Mutating a nanobody against a Chloroflexota SCP2 domain-containing protein

Target, an SCP2 domain-containing protein from Chloroflexota: MVTVTERAAQLLKEIQEGQEESAGKVVRLVSRGDRFEFAFDERREDDQVIQSGDTDVLLVGTDVSELLGDATIDSQDTPTGPRFTLSTQGESPA

Starting nanobody, numbered sequentially along the chain: DVQLVESGGGLVQPGGSLRLSCAASESISRDRFMAWYRQGPGEQRELVAVILTGGFPIYADSVKGRFTISRDNAKNMVYLLMSNLRPEDTAVYYCNRLRKLPWGQGTQVTVSS

The predicted pose of the binder on its target:
Amino acid sequence: MVTVTERAAQLLKEIQEGQEESAGKVVRLVSRGDRFEFAFDERREDDQVIQSGDTDVLLVGTDVSELLGDATIDSQDTPTGPRFTLSTQGESPA
Amino acid sequence: DVQLVESGGGLVQPGGSLRLSCAASESISRDRFMAWYRQGPGEQRELVAVILTGGFPIYADSVKGRFTISRDNAKNMVYLLMSNLRPEDTAVYYCNRLRKLPWGQGTQVTVSS
């Protein structure tokens, strides 16, 4: 199961608010071979949909959800700005 | 207000490449987000790519794998490298601080046989 911390959820909300109101896309966690990335996408029937309040903040497809198992998406403040982090039980993406 | 000037557009054949540039009138090093949008004929403006201050990009699914956003905070520049261009990429491209007024004039990209 993928979870998103409140800190990361707020960052995702801000990114999504950059879309025009009619777009309505959500950030999707996507697997690219040996790494994970984000992309804007529409909700699909079998997605895990993670919400913060009333807002969808992350979509995770079944294939990615099964690949990650228990995972947490967080963010860190760094000297050069905020960054997303992904933590998994017993495995880190390359 | 920060003024953003887009350039680098032009006419290109399908499969071709272009590099768009965005020059900011003030420092962008504190802007948490910089973004590229596009608007095709008769369409609403679409968010194409976002990049965080530290260089983490997010792309629209329609351009993933083909477009690369980057930023050079020291030069106050944002770039969009577009490759494997398709006719449906034809649009005016805009740089922005994530849907903040004012918008620039944009730069036209036309992909045509």

All structures and statements about binding here come from computation, not from experimental measurement.

The first design makes L98->G in the binder's CDR3, where the leucine rests against G18 in a target helix. Predicted affinity falls, and the complex no longer models with confidence. Glycine removes the side chain and loosens the backbone, and either could weaken the loop's hold on the helix. The starting nanobody remains the parent sequence.

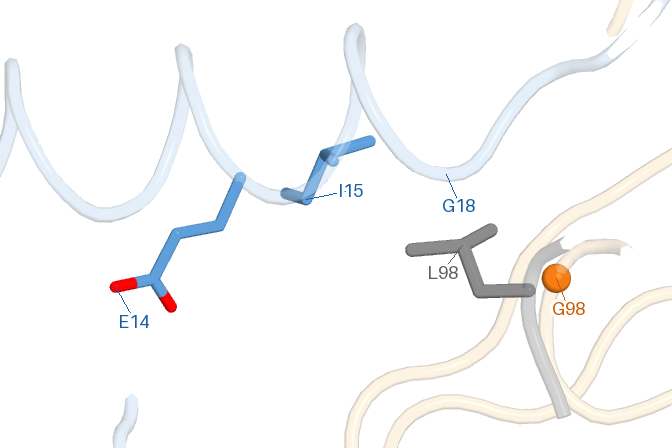
L98->G near target E14, I15 and G18, with the old side chain in gray, the new one in orange and target residues in blue. These views use one predicted model apiece and draw its polar contacts as dashes; the text goes by what most predictions agree on, which may be fewer bonds.

F56->A shortens a CDR2 residue that lies against the target's strand residues F38 and F84. Predicted affinity is about unchanged, and the mutation is not adopted. A56 has no stable contact, and binder Y37 stops packing against target G18. Despite its aromatic neighbors, the F56 ring seems to contribute little in this background.

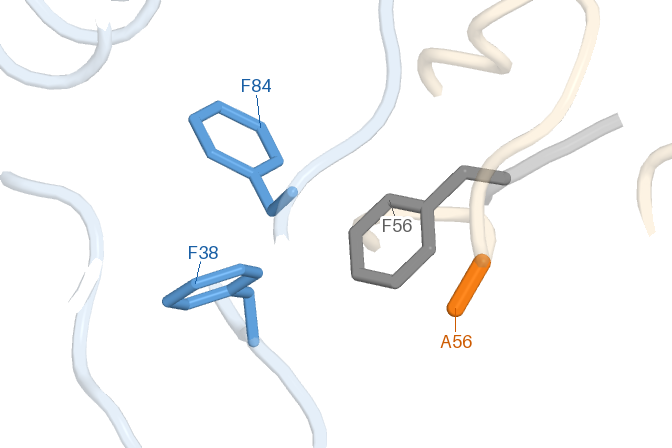
F56->A beside target F38 and F84.

G54->S adds a small polar side chain in CDR2, where the glycine makes a backbone hydrogen bond with T80 in a target loop. Predicted affinity rises sharply. S54 keeps that bond, touches target G81 and hydrogen-bonds to the backbone of target P82, while binder Y37, R45 and T53 each lose some packing. A hydroxyl suits exposed backbone, and serine may also steady the CDR2 turn. This design becomes the parent sequence.

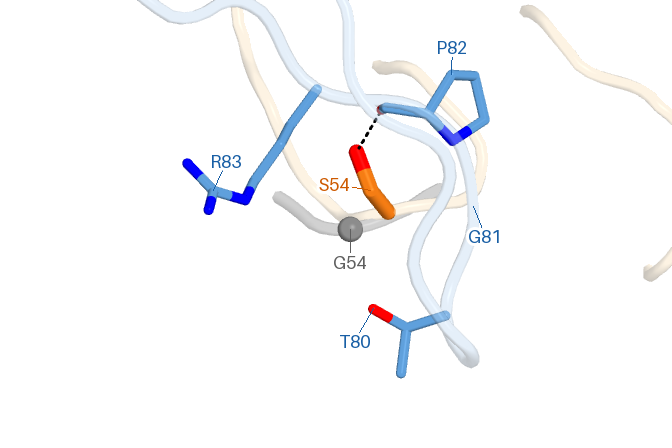
G54->S with target T80, G81, P82 and R83.

L101->D puts a negative charge at a CDR3 position that has no consistent contact with the target. Predicted affinity rises. D101 has none either, so the contacts do not explain the gain. The new parent sequence carries G54->S/L101->D.

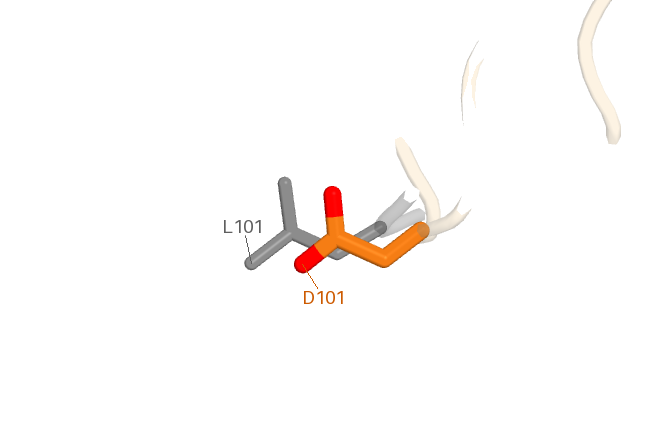
L101->D, with no target residue near enough to draw.

I58->M changes a CDR2 residue that sits among target I15, F38, A39 and F40, where helix meets sheet. Here predicted affinity falls. M58 reaches target F84 but gives up A39, and binder L98 loses a contact with target I15. Compact, branched isoleucine probably fits this hydrophobic patch better than a flexible chain does. I58 stays.

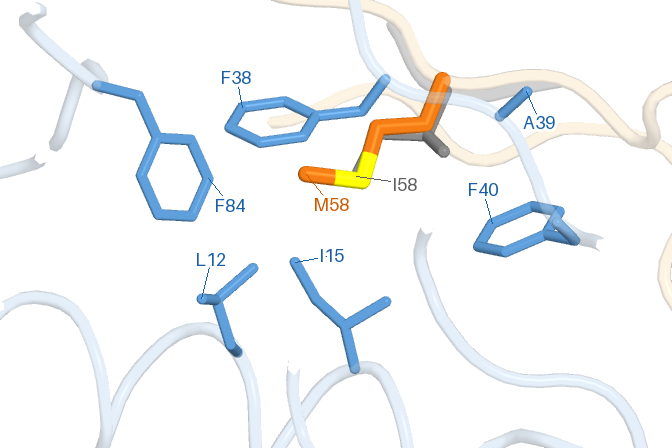
I58->M among target I15, F38, A39, F40 and F84.

In CDR1, R32->F replaces the arginine that forms a salt bridge with E14 on the target helix. The result is a steep fall in predicted affinity, with no reliable binding arrangement. Phenylalanine cannot pair with a carboxylate, so the lost charge pair is a likely cause. The parent sequence keeps R32.

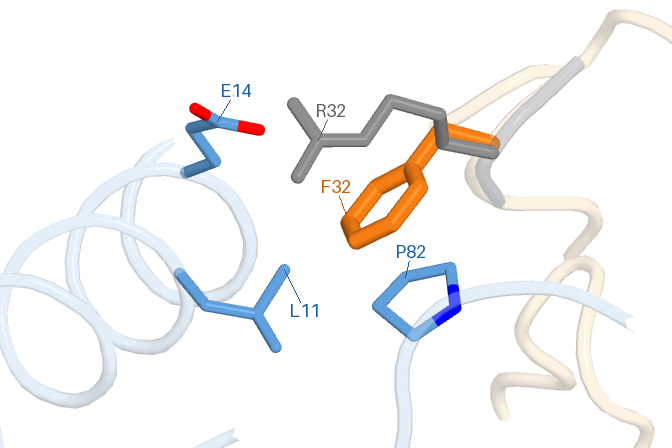
R32->F, laid onto the parent sequence's pose, near target L11, E14 and P82.

R99->T alters a CDR3 arginine that hydrogen-bonds to the backbone of target E17 and Q19 and lies along G18 and E20. Predicted affinity falls a long way, and the mutation is dropped. T99 makes no lasting contact. Binder I58 also loses target I15, though binder R32 picks up target P82. Threonine is probably too short to reach the end of the helix, where arginine can donate hydrogen bonds to exposed carbonyls.

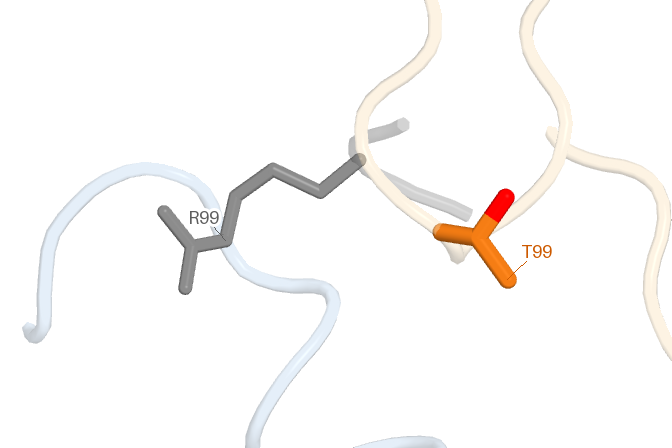
R99->T, with the old binder laid onto the new pose and no target residue close enough to show.

V50->F enlarges a CDR2 side chain that presses against target F40. Predicted affinity falls heavily, and the model finds no convincing placement for the binder. The space beside F40 may be too tight for another ring. V50 is retained.

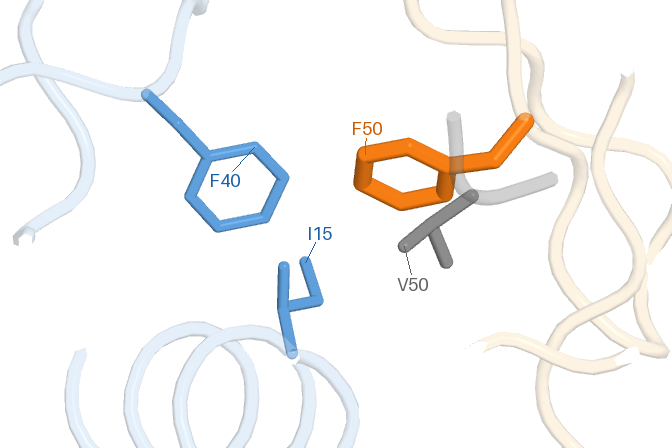
V50->F next to target I15 and F40.

R99->Y places a large polar aromatic where the arginine spans target E17 to E20. This design shows a large fall in predicted affinity. Y99 still lies against target G18 and E20 and hydrogen-bonds to E20, but both bonds to the target backbone are gone, and binder I58 and L98 lose target I15. Taken with threonine, this suggests that reach alone is insufficient: the acidic stretch seems to favor arginine's positive charge and multiple donors. R99 stays.

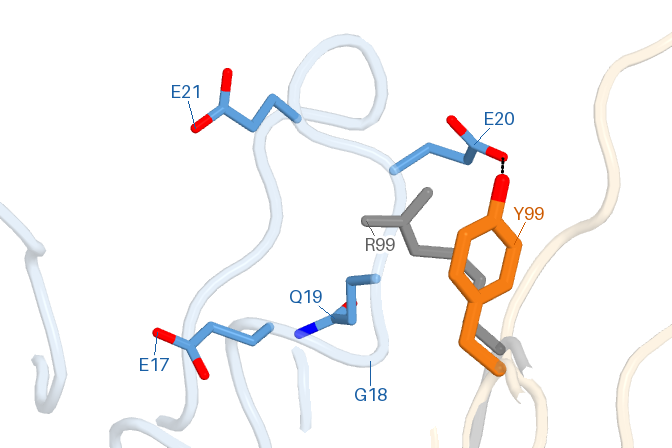
R99->Y along target E17, G18, Q19, E20 and E21.

L98->G is now made in the G54->S/L101->D parent sequence, where the leucine touches both I15 and G18 of the target. Predicted affinity falls sharply. G98 only grazes target E17 and G18. Binder R32 adds packing against target E14, but binder F33 loses target L11, I58 loses target I15, and R45 loses a salt bridge to target E20. Both backgrounds suggest that the leucine helps seat the helix against the binder, and it is kept.

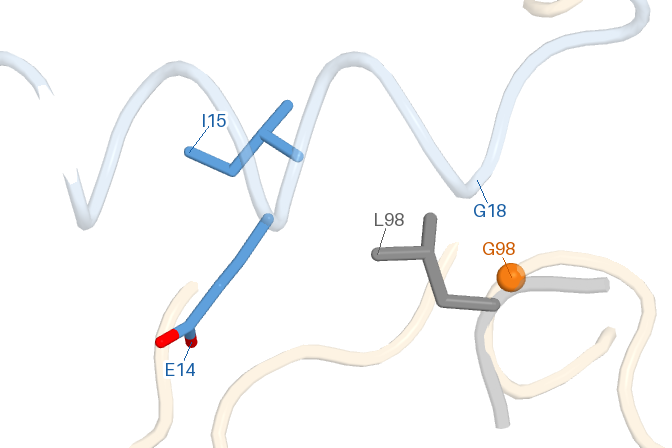
L98->G near target E14, I15 and G18.

V50->M swaps the valine against target F40 for a longer, flexible hydrophobic residue. A large fall in predicted affinity follows. M50 touches target I15 as well as F40, while binder L98 loses I15. The extra length may crowd the interface, so an added contact need not mean a better fit. The parent sequence is unchanged.

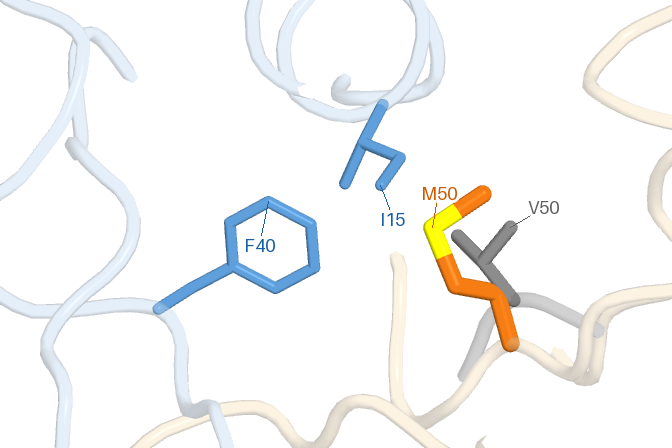
V50->M with target I15 and F40.

V50->S puts a small polar residue in place of the valine facing target F40. Predicted affinity falls far below that of the parent sequence, and the modelled docking is uncertain. Serine would offer less nonpolar surface and bring a hydroxyl into a greasy site. With phenylalanine and methionine also disfavored, the position appears to need a side chain both small and hydrophobic. V50 stays.

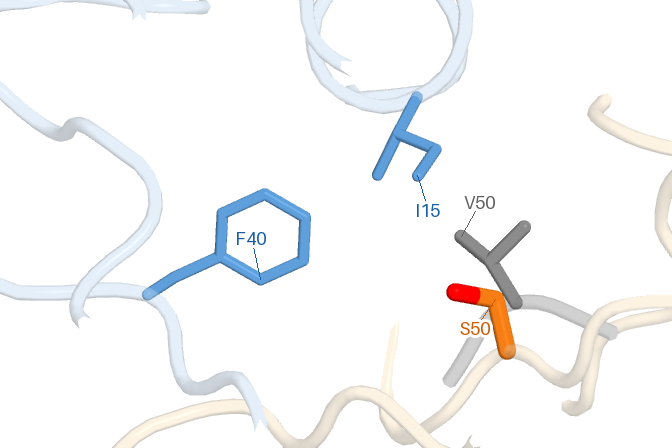
V50->S facing target I15 and F40.

F33->L trims a CDR1 residue that covers L11, E14 and I15 on the target helix. Predicted affinity falls. L33 holds on to E14 and I15 but misses L11, and a new salt bridge from binder R99 to target E20 does not make up the difference. Leucine likely covers too little of the helix face, and the mutation is set aside.

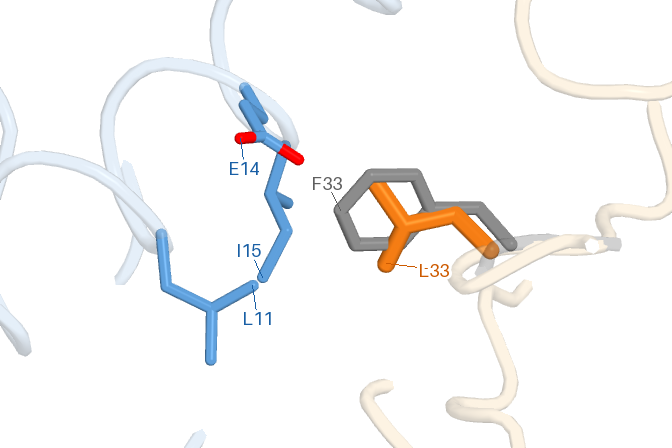
F33->L against target L11, E14 and I15.

Y59->P changes a CDR2 residue whose contact is a backbone hydrogen bond with target F40. Predicted affinity rises. P59 keeps the bond, presumably through its carbonyl since proline has no amide hydrogen, and adds packing against target A39. Binder R32 gains target P82, while S54 loses its bond to P82, R45 its salt bridge to target E20, and L98 its contact with target I15. Proline may hold the backbone in a shape suited to the target strand. The parent sequence becomes G54->S/L101->D/Y59->P.

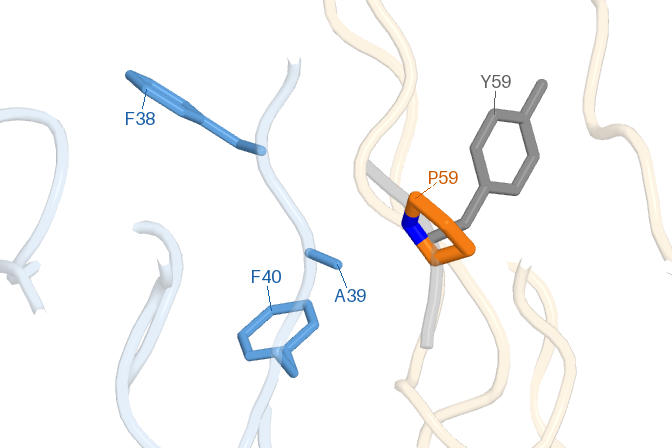
Y59->P alongside target F38, A39 and F40.

F33->Y adds a hydroxyl to the ring lying over target L11, E14 and I15. Predicted affinity falls steeply. Y33 hydrogen-bonds to E14 and still packs against E14 and I15, but like leucine it loses L11. Binder Q44 also loses its hydrogen bond to target S22. The hydroxyl may shift the ring away from the nonpolar part of the helix, at a cost the new bond does not repay. F33 is retained.

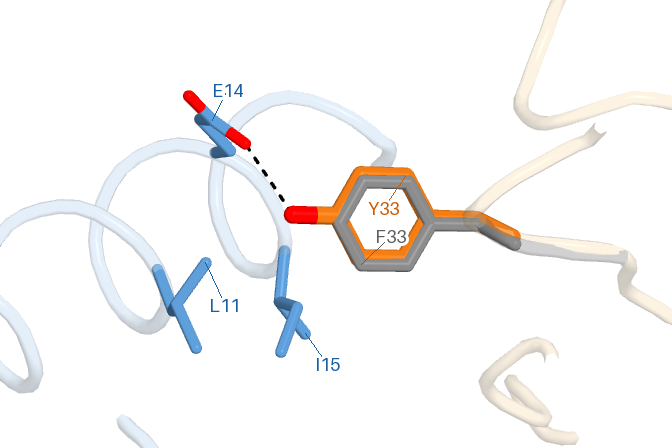
F33->Y over target L11, E14 and I15.

P59->R replaces the proline that touches target A39 and pairs with the backbone of F40. This time predicted affinity falls. R59 preserves the backbone bond but not the A39 packing. Binder S54 regains target G81 and P82, whereas R32 loses target P82, T53 loses target T80, and D61 loses a salt bridge to target K25. Tyrosine, proline and arginine all make the F40 bond, so proline's advantage probably lies in its rigidity and its fit against A39. P59 stays.

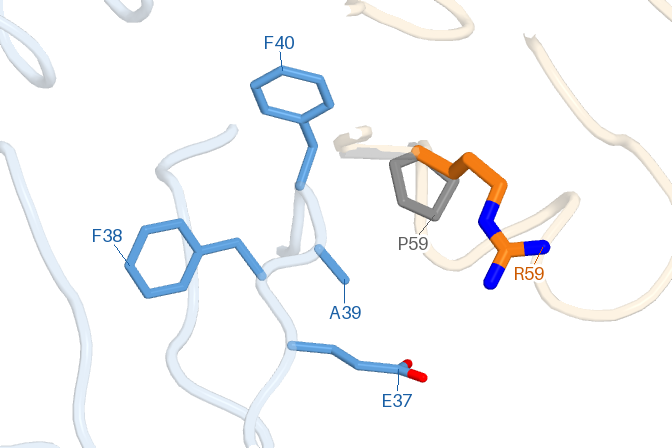
P59->R beside target E37, F38, A39 and F40.

I58->P introduces a proline where the isoleucine nestles among target I15, F38, A39 and F40. Predicted affinity falls by a wide margin, and no trustworthy complex emerges. Proline would fill less of the patch and could distort the binder's strand. As with methionine, isoleucine's shape seems hard to replace, and the mutation is discarded.

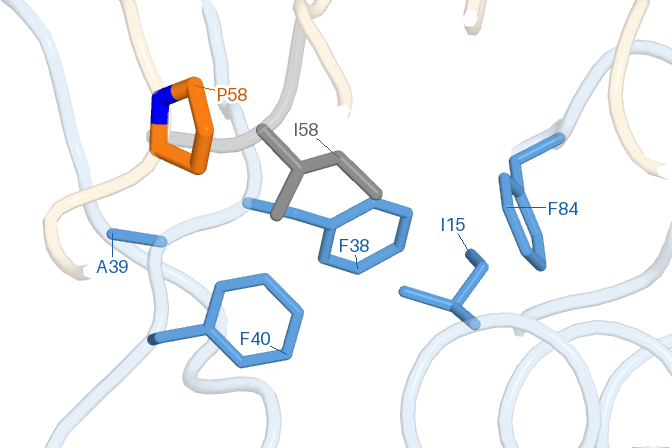
I58->P among target I15, F38, A39, F40 and F84.

The best design overall is G54->S/Y59->P/L101->D. Its predicted affinity is far above that of the starting nanobody, and its interface is modelled with confidence.

Final sequence: DVQLVESGGGLVQPGGSLRLSCAASESISRDRFMAWYRQGPGEQRELVAVILTSGFPIPADSVKGRFTISRDNAKNMVYLLMSNLRPEDTAVYYCNRLRKDPWGQGTQVTVSS

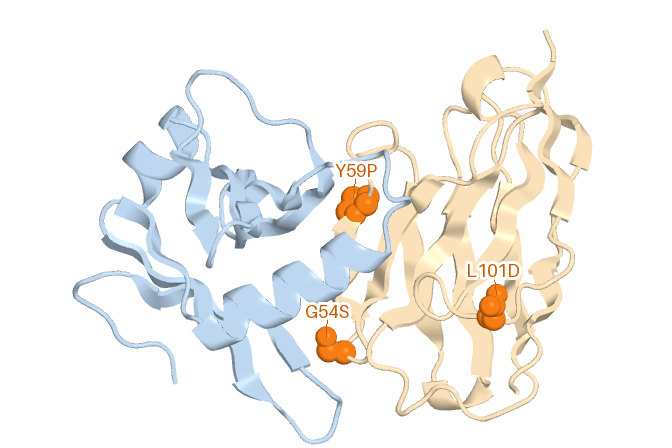
The final complex, with the target in pale blue, the binder in pale orange and the side chains that differ from the start as orange spheres.

Against this target, the predictions favor a closely fitted hydrophobic center. On the binder, that means phenylalanine at 33 over target L11 and I15, a small nonpolar valine at 50 against target F40, a branched isoleucine at 58 between the target's helix and sheet, and leucine at 98 against target G18. Around that center they favor arginine at binder 32 to pair with target E14, and at binder 99 to bond to the backbone at the end of the helix.

The predicted gains come from serine at binder 54, proline at 59 beside target A39, and aspartate at 101. Neither S54 nor D101 has a steady target contact in the final model, so their benefit may be indirect. Binder F56 tolerates alanine in the starting background. The predictions argue against enlarging position 50 or making it polar, shrinking or hydroxylating F33, putting methionine or proline at 58, stripping the side chain from 98, and giving up either R32 or R99, even when a replacement makes a new contact.